Student: What is the target?

Tutor: A phage holin from Thermodesulfobacteriota, or possibly one domain of it. The site is mostly helical, with a loop in the middle and the chain's end nearby.

Student: The target sequence is: MNALKLMLSSMWGFVKPFARQFLTKAGPVLAKAAMEAVTVTATMHGSASHEKRDKAYDLIIDDLKQQGVAMGTDVSTSMVNAAIEVAVQNLKDK

The starting binder, a nanobody, is: QVQLVESGGGSVQAGGSLRLSCAASGNTFSTNAYGWFRQAPGKEREGVAALSSSGIIAYYADSVKGRFTVSLDNAKNTVYLQMNSLKPEDTALYYCAAYAGSLDYDGKNGNKADYWGQGTQVTVSA

In silico complex, binder last:
């Protein structure tokens, strides 16, 4: 086994605990932000369903930034949109 | 189930500040969001701000964005509305509201709040 492969193996051990902290932090932060943003935007009057979703998205992104969660690195657009739809369904099922 | 009592209203000159308080009591654990509304004479009641029950996420009407700040003190179960750079057009009766039930997200009409306070008057003179 050459030195490069040994170095990459060693780096994974160092990075692994750090990656878990990001995933643990980002997931709960996103879920909470989505639930709260959907709840608040549900109070909007006269807005179409997609306008409320667009506003919820903006509120989530602002909260993620304040919490130190980076878009593209920690959370994707697809993850945020999925969280919104789960939160919308949870609001209806209450 | 939830009682809301507003305070902090009064008269102030344009450019001034006021802080409204809304003390919530009763079964507040079921509350999803709080809202501030206002109604001026001859106008329909309008939403001013809304805040998630954790106090983390807020929504503001465009007419007050950047001037008003809504917040929550969880220890006191009290919602605040800090109103800065007040204008005569902010003159209104201000109401605190709470949302506790199921919310319809896909309809075009806004959800009605489940609980309301009696309101507190804010008067801004030129």
């Amino acid at each position: 086994m050459n030195a490069l492969k040994l170095m990459l193996s060693s780096m994974w051990g160092f990075v692994k605990p750090f990656a878990r902290q990001f995933l643990t932090k980002a997931g709960p932060v996103l879920a909470k932000a989505a639930m709260e943003a959907v709840t608040v935007t549900a109070t909007m009057h006269g807005s179409a369903s997609h306008e409320k979703r667009d506003k919820a998205y903006d509120l989530i992104i602002d909260d993620l930034k304040q919490q130190g969660v980076a878009m593209g690195t920690d959370v994707s657009t697809s993850m945020v949109n999925a969280a919104i739809e789960v939160a919308v369904q949870n609001l209806k099922d209450k | 189930q939830v009682q809301l009592v507003e305070s902090g209203g009064g008269s102030v000159q344009a450019g001034g500040s006021l802080r409204l308080s809304c003390a919530a009591s009763g079964n507040t654990f079921s509350t999803n969001a709080y809202g501030w509304f206002r109604q001026a004479p001859g106008k329909e009641r309008e939403g001013v701000a809304a805040l998630s029950s954790s106090g983390i996420i807020a929504y503001y009407a465009d007419s007050v964005k950047g001037r008003f700040t809504v917040s929550l003190d969880n220890a006191k179960n009290t919602v605040y509305l800090q109103m800065n750079s007040l204008k005569p057009e902010d003159t209104a009766l201000y109401y605190c509201a709470a949302y506790a039930g199921s919310l319809d997200y896909d309809g075009k009409n806004g959800n009605k709040a489940d609980y309301w306070g009696q309101g507190t008057q804010v008067t801004v003179s030129a």

How should I read the results?

Tutor: All structures and outcomes here are computed predictions, plausible but never measured. Numbering is sequential along each chain. Swapped residues belong to the binder, and what they touch belongs to the target. Each variant is built on and compared with the reference, the best design so far.

Student: Take Tyr105Arg with Gly107Ser, in CDR3. Tyr105 packs against the target's Val38, Thr41, Ala42, Lys52, Arg53 and Val88, and hydrogen-bonds to Thr41 and Lys52. Gly107's backbone also bonds to Lys52. Which way does affinity shift?

Tutor: Sharply downward, in the prediction, with no reliable pose. Arginine may sit poorly beside two positive target residues, though serine could share the blame.

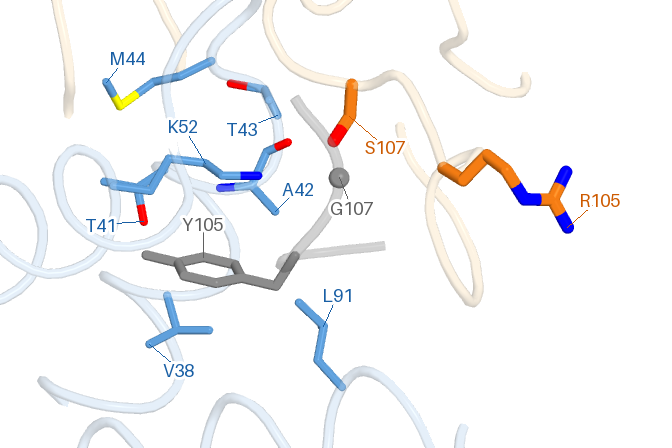
Tyr105Arg and Gly107Ser near the target's Thr41, Ala42 and Lys52, with old side chains gray, new ones orange and target residues blue. Only one of the repeated predictions is pictured each time, with dashes for its possible hydrogen bonds; some don't hold up in repeat predictions, and the text doesn't count them.

Student: Ser54 in CDR2 hydrogen-bonds to Glu36, and Asn111 in CDR3 to Ala42's backbone. Sum up Ser54Val with Asn111Trp.

Tutor: Reduced predicted binding, and an uncertain placement. Both swaps replace small polar groups with greasier ones, plausibly costing those hydrogen bonds.

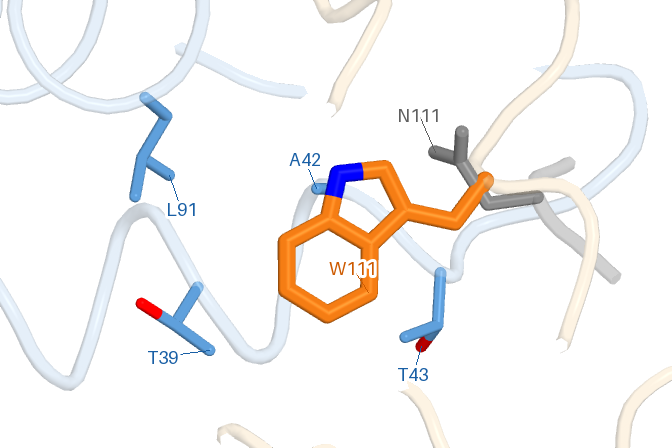
Asn111Trp beside the target's Thr39, Ala42 and Thr43.

Student: Would I regret ordering Asn32Gly with Ala58Phe? Asn32 in CDR1 hydrogen-bonds to the target's Lys94, and Ala58 in CDR2 grazes its Leu59.

Tutor: Probably; predicted binding gets much worse, and no clear pose emerges. Glycine may loosen the loop, or phenylalanine may not fit.

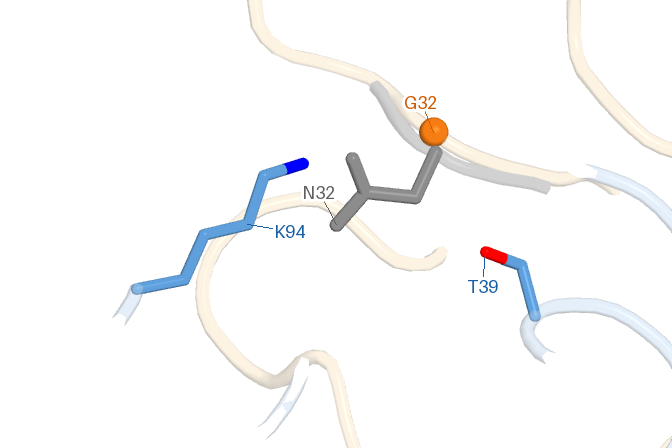
Asn32Gly with the target's Thr39 and Lys94.

Student: Ser54 bonds to Glu36, and Tyr99 in CDR3 rests on Thr43. Where do Ser54Tyr and Tyr99Asn move affinity?

Tutor: Far down, the model suggests, leaving the arrangement unresolved. Tyrosine may be too long to replace serine's hydrogen bond, while asparagine offers less packing surface.

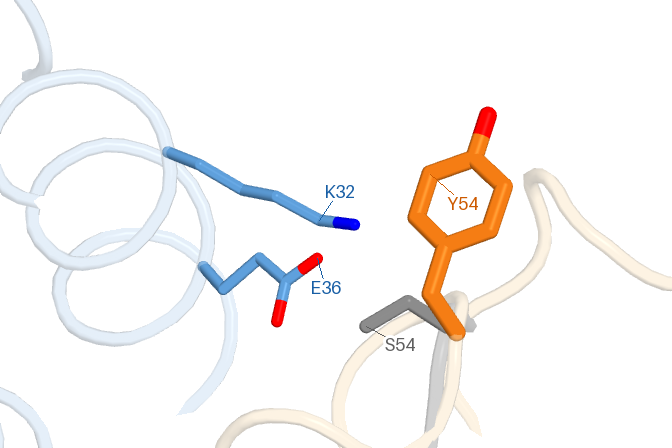
Ser54Tyr near the target's Lys32 and Glu36.

Student: What is the consequence of Ser52Gly with Tyr105Thr? The binder's Ser52 touches and hydrogen-bonds to Glu36, while Tyr105 lies between Val38, Arg53 and their neighbours.

Tutor: Weaker computed binding, without a dependable pose. Glycine has no hydroxyl, and threonine probably cannot span the space the ring filled.

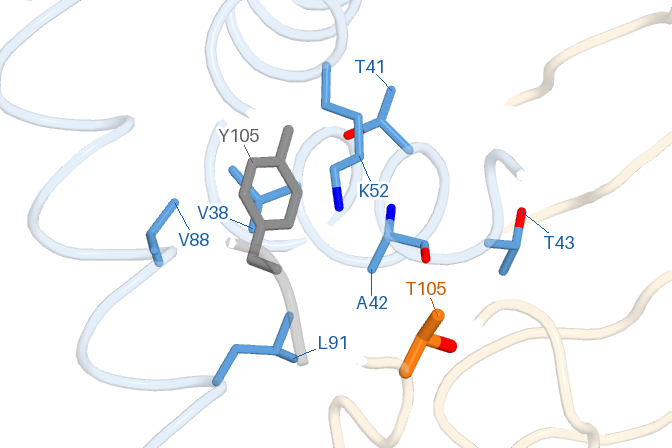
Tyr105Thr among the target's Val38, Thr41, Lys52 and Val88.

Student: Is Ile56Arg an order I'd regret? This CDR2 isoleucine only brushes the target's Lys32, Glu36 and Asp63.

Tutor: No, predicted binding improves greatly, and this becomes the reference. Arg56 forms a salt bridge with Asp63 and packs against Lys32 and Gln67. A long, charged side chain seems to suit this polar patch, enough to outweigh the like charge on Lys32.

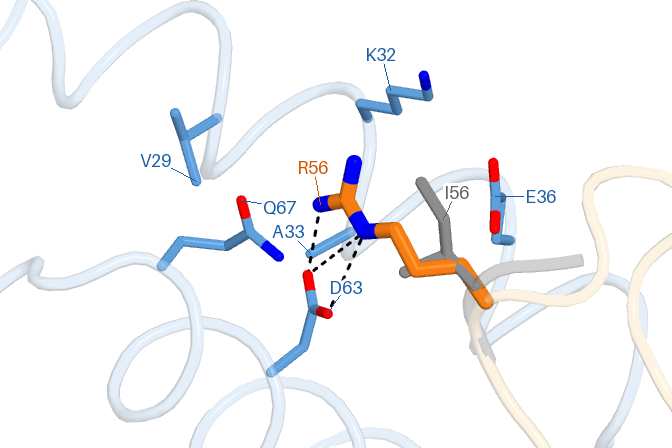
Ile56Arg with the target's Lys32, Glu36, Asp63 and Gln67.

Student: The binder's Ala33 in CDR1 just reaches Thr39, and its Tyr59 in CDR2 lies against Met44 and Lys55. Predict the direction for Ala33Val with Tyr59Arg.

Tutor: Upward; affinity likely rises, and both swaps join the reference. Val33 packs on Thr39, Val40 and Thr43. Arg59 lies against Val40, Thr43 and Met44, hydrogen-bonding to the backbones of Val40 and Thr43 and to Thr43's side chain. The binder's Asn32 loses its bond to Lys94. Closer packing and new hydrogen bonds probably compensate, but I can't divide the credit.

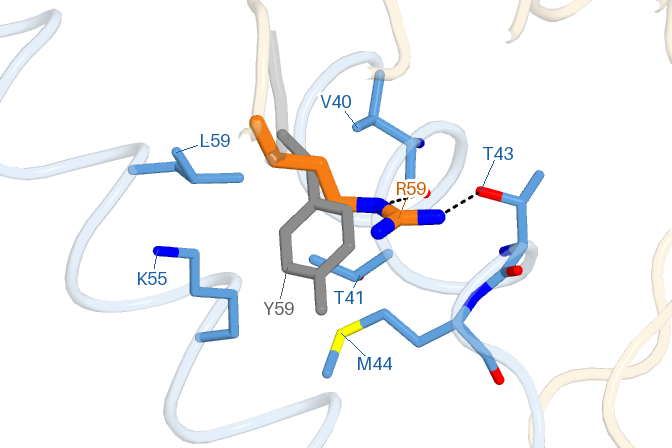
Tyr59Arg beside the target's Val40, Thr43, Met44 and Lys55.

Student: Summarise Arg56Leu with Gly110Thr. Arg56 pairs with Asp63, and Gly110 in CDR3 skims Ala42 and Met44.

Tutor: Greatly reduced binding is predicted, with no trustworthy pose. Leucine cannot make the salt bridge, and threonine may strain the loop.

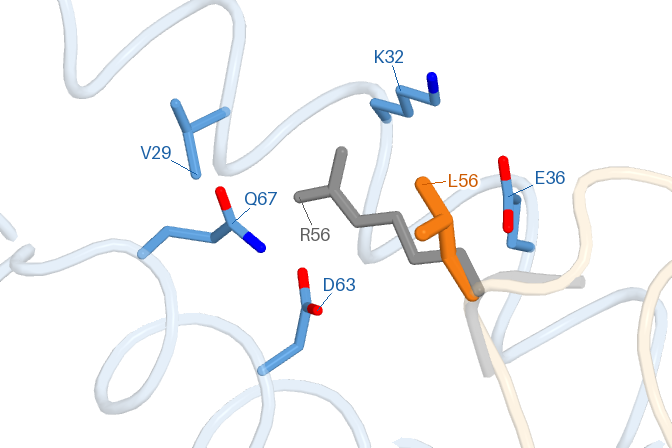
Arg56Leu near the target's Lys32, Asp63 and Gln67.

Student: Would I regret Tyr105Leu with Gly110Asn? Tyr105 still packs widely and bonds to Thr41, while Gly110 lightly touches Ala42 and Met44.

Tutor: Probably; modelled binding falls steeply, and the complex is ill-defined. Leucine lacks both the flat ring and the hydroxyl, so hydrophobic bulk alone may not suffice. The glycine swap could also matter.

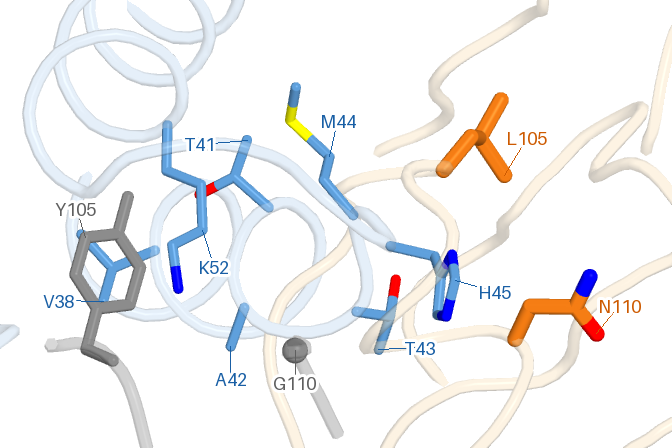
Tyr105Leu and Gly110Asn with the target's Thr41, Ala42, Met44 and Lys52.

Student: Arg56 bridges to Asp63, and Lys108 in CDR3 now only grazes Gly46 and Ser47. Which direction for Arg56Lys with Lys108Leu?

Tutor: Downward; affinity likely drops a long way, and the placement is unclear. Lysine keeps the charge, so arginine's reach and forked tip may count, or Leu108 may be responsible.

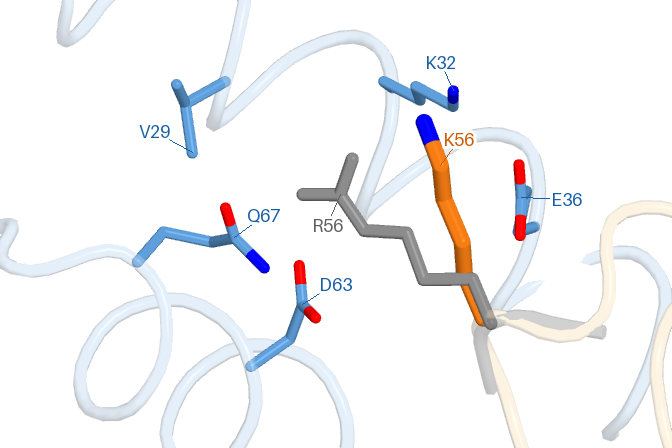
Arg56Lys beside the target's Lys32, Glu36 and Asp63.

Student: What do Arg56Gly and Gly107Glu do to binding? The old residues engage the target's Asp63 and Lys52, respectively.

Tutor: They weaken it greatly in the model, which settles on no pose. The salt bridge cannot form, and glutamate adds bulk where the backbone approaches the target.

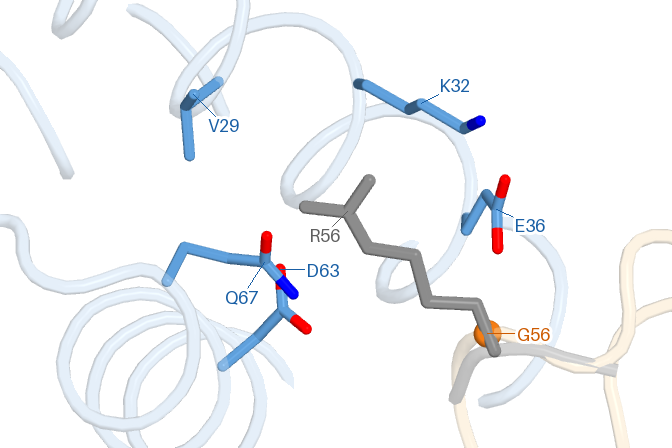
Arg56Gly near the target's Lys32, Asp63 and Gln67.

Student: And would I regret Arg56Thr with Gly107Arg, replacing the same partners of Asp63 and Lys52?

Tutor: Probably; expected binding is far poorer, with no convincing arrangement. Threonine is short and uncharged. Both charges have now appeared in unfavourable variants at 107, hinting that size or backbone shape matters more there.

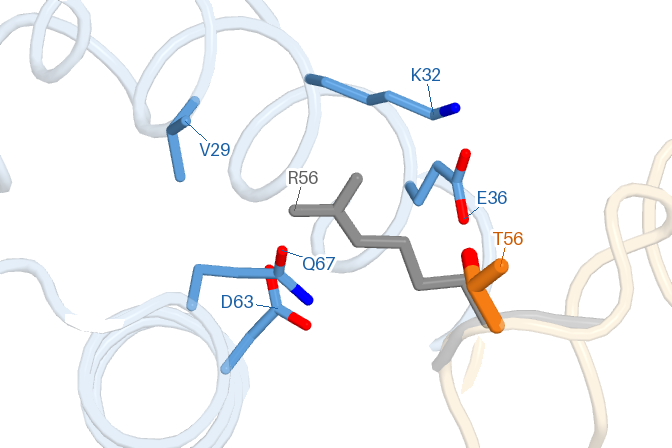
Arg56Thr with the target's Glu36, Asp63 and Gln67.

Student: Predict the shift for Arg56Leu with Asn109Phe. Arg56 holds Asp63, and Asn109 in CDR3 brushes His45 and Gly46.

Tutor: Strongly downward, as computed, and the pose is in doubt. The missing salt bridge is a likely shared cause, although every replacement of Arg56 has come with a second swap.

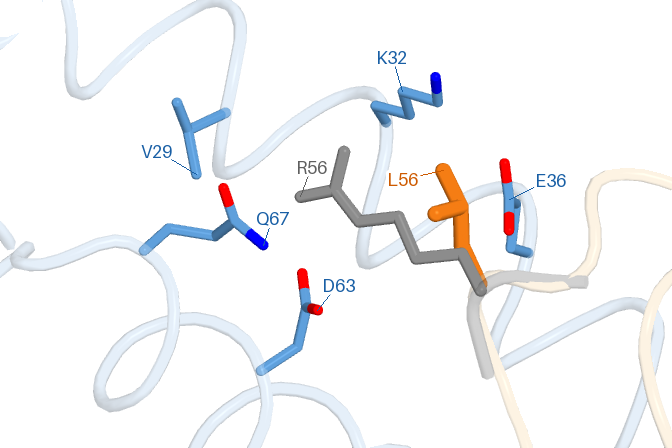
Arg56Leu among the target's Val29, Lys32 and Asp63.

Student: Sum up Gly107Gln alone. The glycine bonds to the target's Lys52 through its backbone.

Tutor: Much lower predicted binding, with no secure pose, and here a single swap is responsible. Glutamine has the same backbone groups, so I infer that its side chain lacks room or that the loop needs a bend glycine allows. That also fits the serine, glutamate and arginine variants.

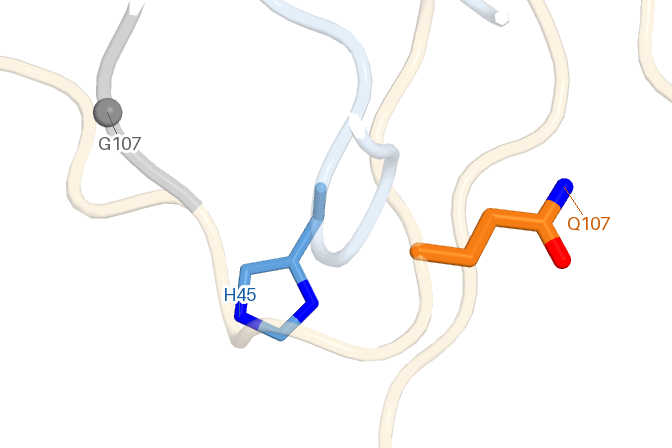
Gly107Gln beside the target's His45.

Student: Would Val33Tyr with Tyr105Thr be a regrettable order? Val33 sits against Thr39, Val40 and Thr43, and Tyr105 against Thr41, Lys52 and their neighbours.

Tutor: Probably; binding is predicted to be far worse, and the binder's position is uncertain. Threonine again gives up the ring's packing, and Tyr33 may overfill valine's space.

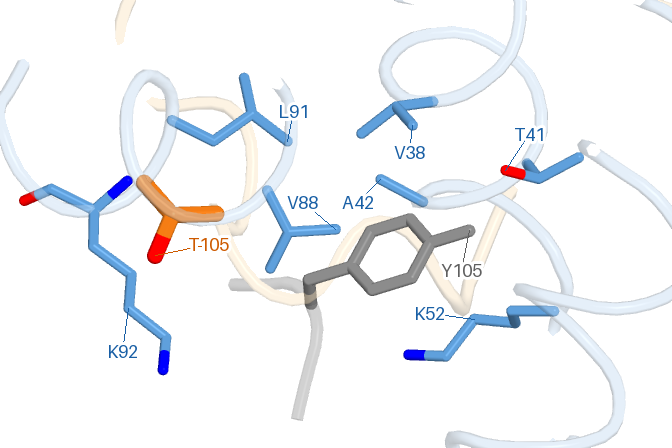
Tyr105Thr with the target's Val38, Thr41, Lys52 and Val88.

Student: Tyr99 packs on Thr43, and Lys108 skims Gly46 and Ser47. Which way for Tyr99Phe with Lys108Leu?

Tutor: Downward; affinity likely drops heavily. Neither new residue keeps a stable contact. The binder's Arg56 gains packing on Asp63, but its Arg59 loses the bonds to the Val40 and Thr43 backbones, and its Leu103 leaves Thr39. The interface seems to shift. Leu108 appears in two poor variants, making it suspect, though never on its own.

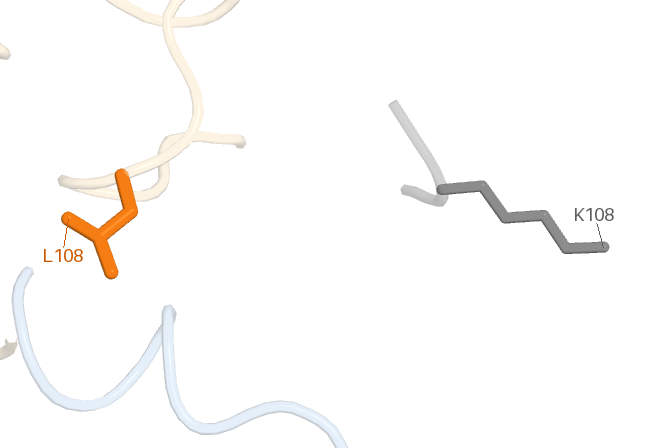
Lys108Leu, with no target residue close enough to be drawn.

Student: Leu51 in CDR2 has only a glancing contact with Val40. What is the consequence of Leu51Phe?

Tutor: Reduced binding, by prediction. Phe51 still hardly reaches Val40. The binder's Arg56 and Arg59 gain packing on Asp63 and Lys55, respectively, but Arg59 loses its bond to Thr43's backbone. The ring may nudge CDR2 out of its better alignment.

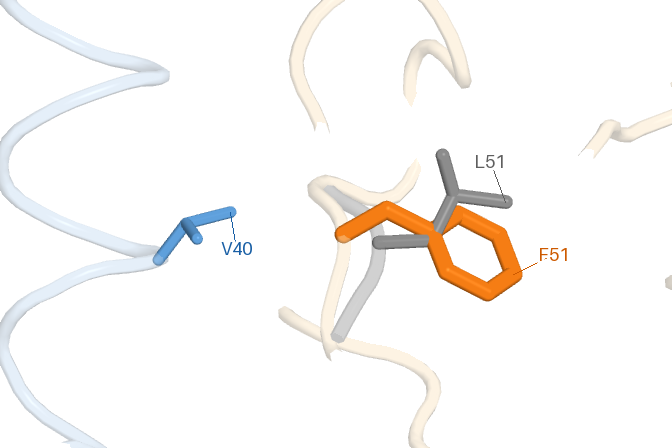
Leu51Phe next to the target's Val40.

Student: Would I regret Tyr99Trp with Leu103Met? Tyr99 rests on Thr43, and Leu103 in CDR3 on Thr39, Ala42 and Leu91.

Tutor: No, predicted binding improves, and both swaps enter the reference. Trp99 stays on Thr43. Met103 leaves Thr39 but keeps Ala42 and Leu91, adding a backbone-to-backbone hydrogen bond with Leu91. The binder's Asn32 regains its bond to Lys94 and packs on Lys94 and Thr39, while Val33 lets go of Thr39. A broader ring and a more flexible chain may help the loops settle, though neither swap is isolated.

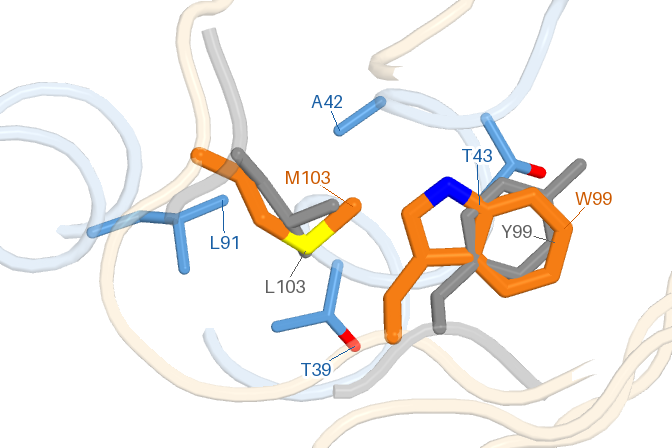
Tyr99Trp and Leu103Met with the target's Thr39, Ala42, Thr43 and Leu91.

Student: Which design is best overall?

Tutor: That one, carrying Ala33Val, Ile56Arg, Tyr59Arg, Tyr99Trp and Leu103Met. It is predicted to bind far better than the start, with a confidently modelled interface.

Its sequence is: QVQLVESGGGSVQAGGSLRLSCAASGNTFSTNVYGWFRQAPGKEREGVAALSSSGRIARYADSVKGRFTVSLDNAKNTVYLQMNSLKPEDTALYYCAAWAGSMDYDGKNGNKADYWGQGTQVTVSA

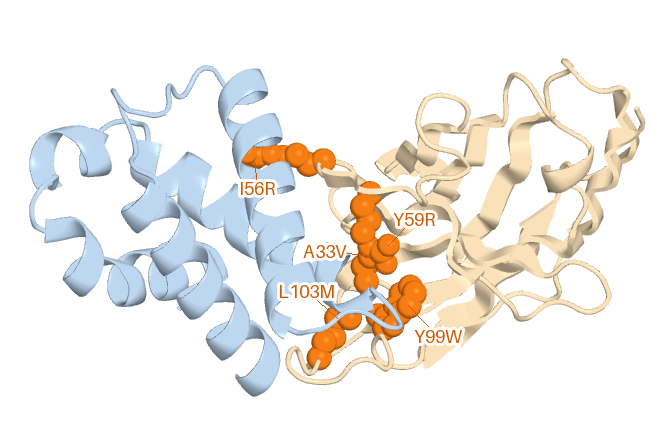
The whole final complex, with the target pale blue, the binder pale orange and side chains that differ from the start as orange spheres.

Student: So what does this target want from a binder?

Tutor: In CDR2, the predictions favor arginine at 56, paired with the target's Asp63, the clearest single gain. They also favor small hydroxyls at 52 and 54 for Glu36, and arginine at 59 bonding to Val40 and Thr43. The binder's Ile57, never varied, packs between the target's Ala37 and Leu59.

In CDR3, they favor tyrosine at 105, with its ring and hydroxyl against the surface around Thr41 and Lys52, and glycine at 107. The binder's Asp106, also never varied, makes a salt bridge with Lys92. Trp99 and Met103 supply packing on Thr43, Ala42 and Leu91, while CDR1 contributes a compact Val33 on Val40 and Thr43 and a polar Asn32 for Lys94.

The predictions argue most directly against glutamine at 107 and phenylalanine at 51. On the less certain evidence of paired swaps, avoid replacing Arg56 or Tyr105, adding any side chain at 107 or 110, or putting hydrophobic residues at 108, 109 and 111.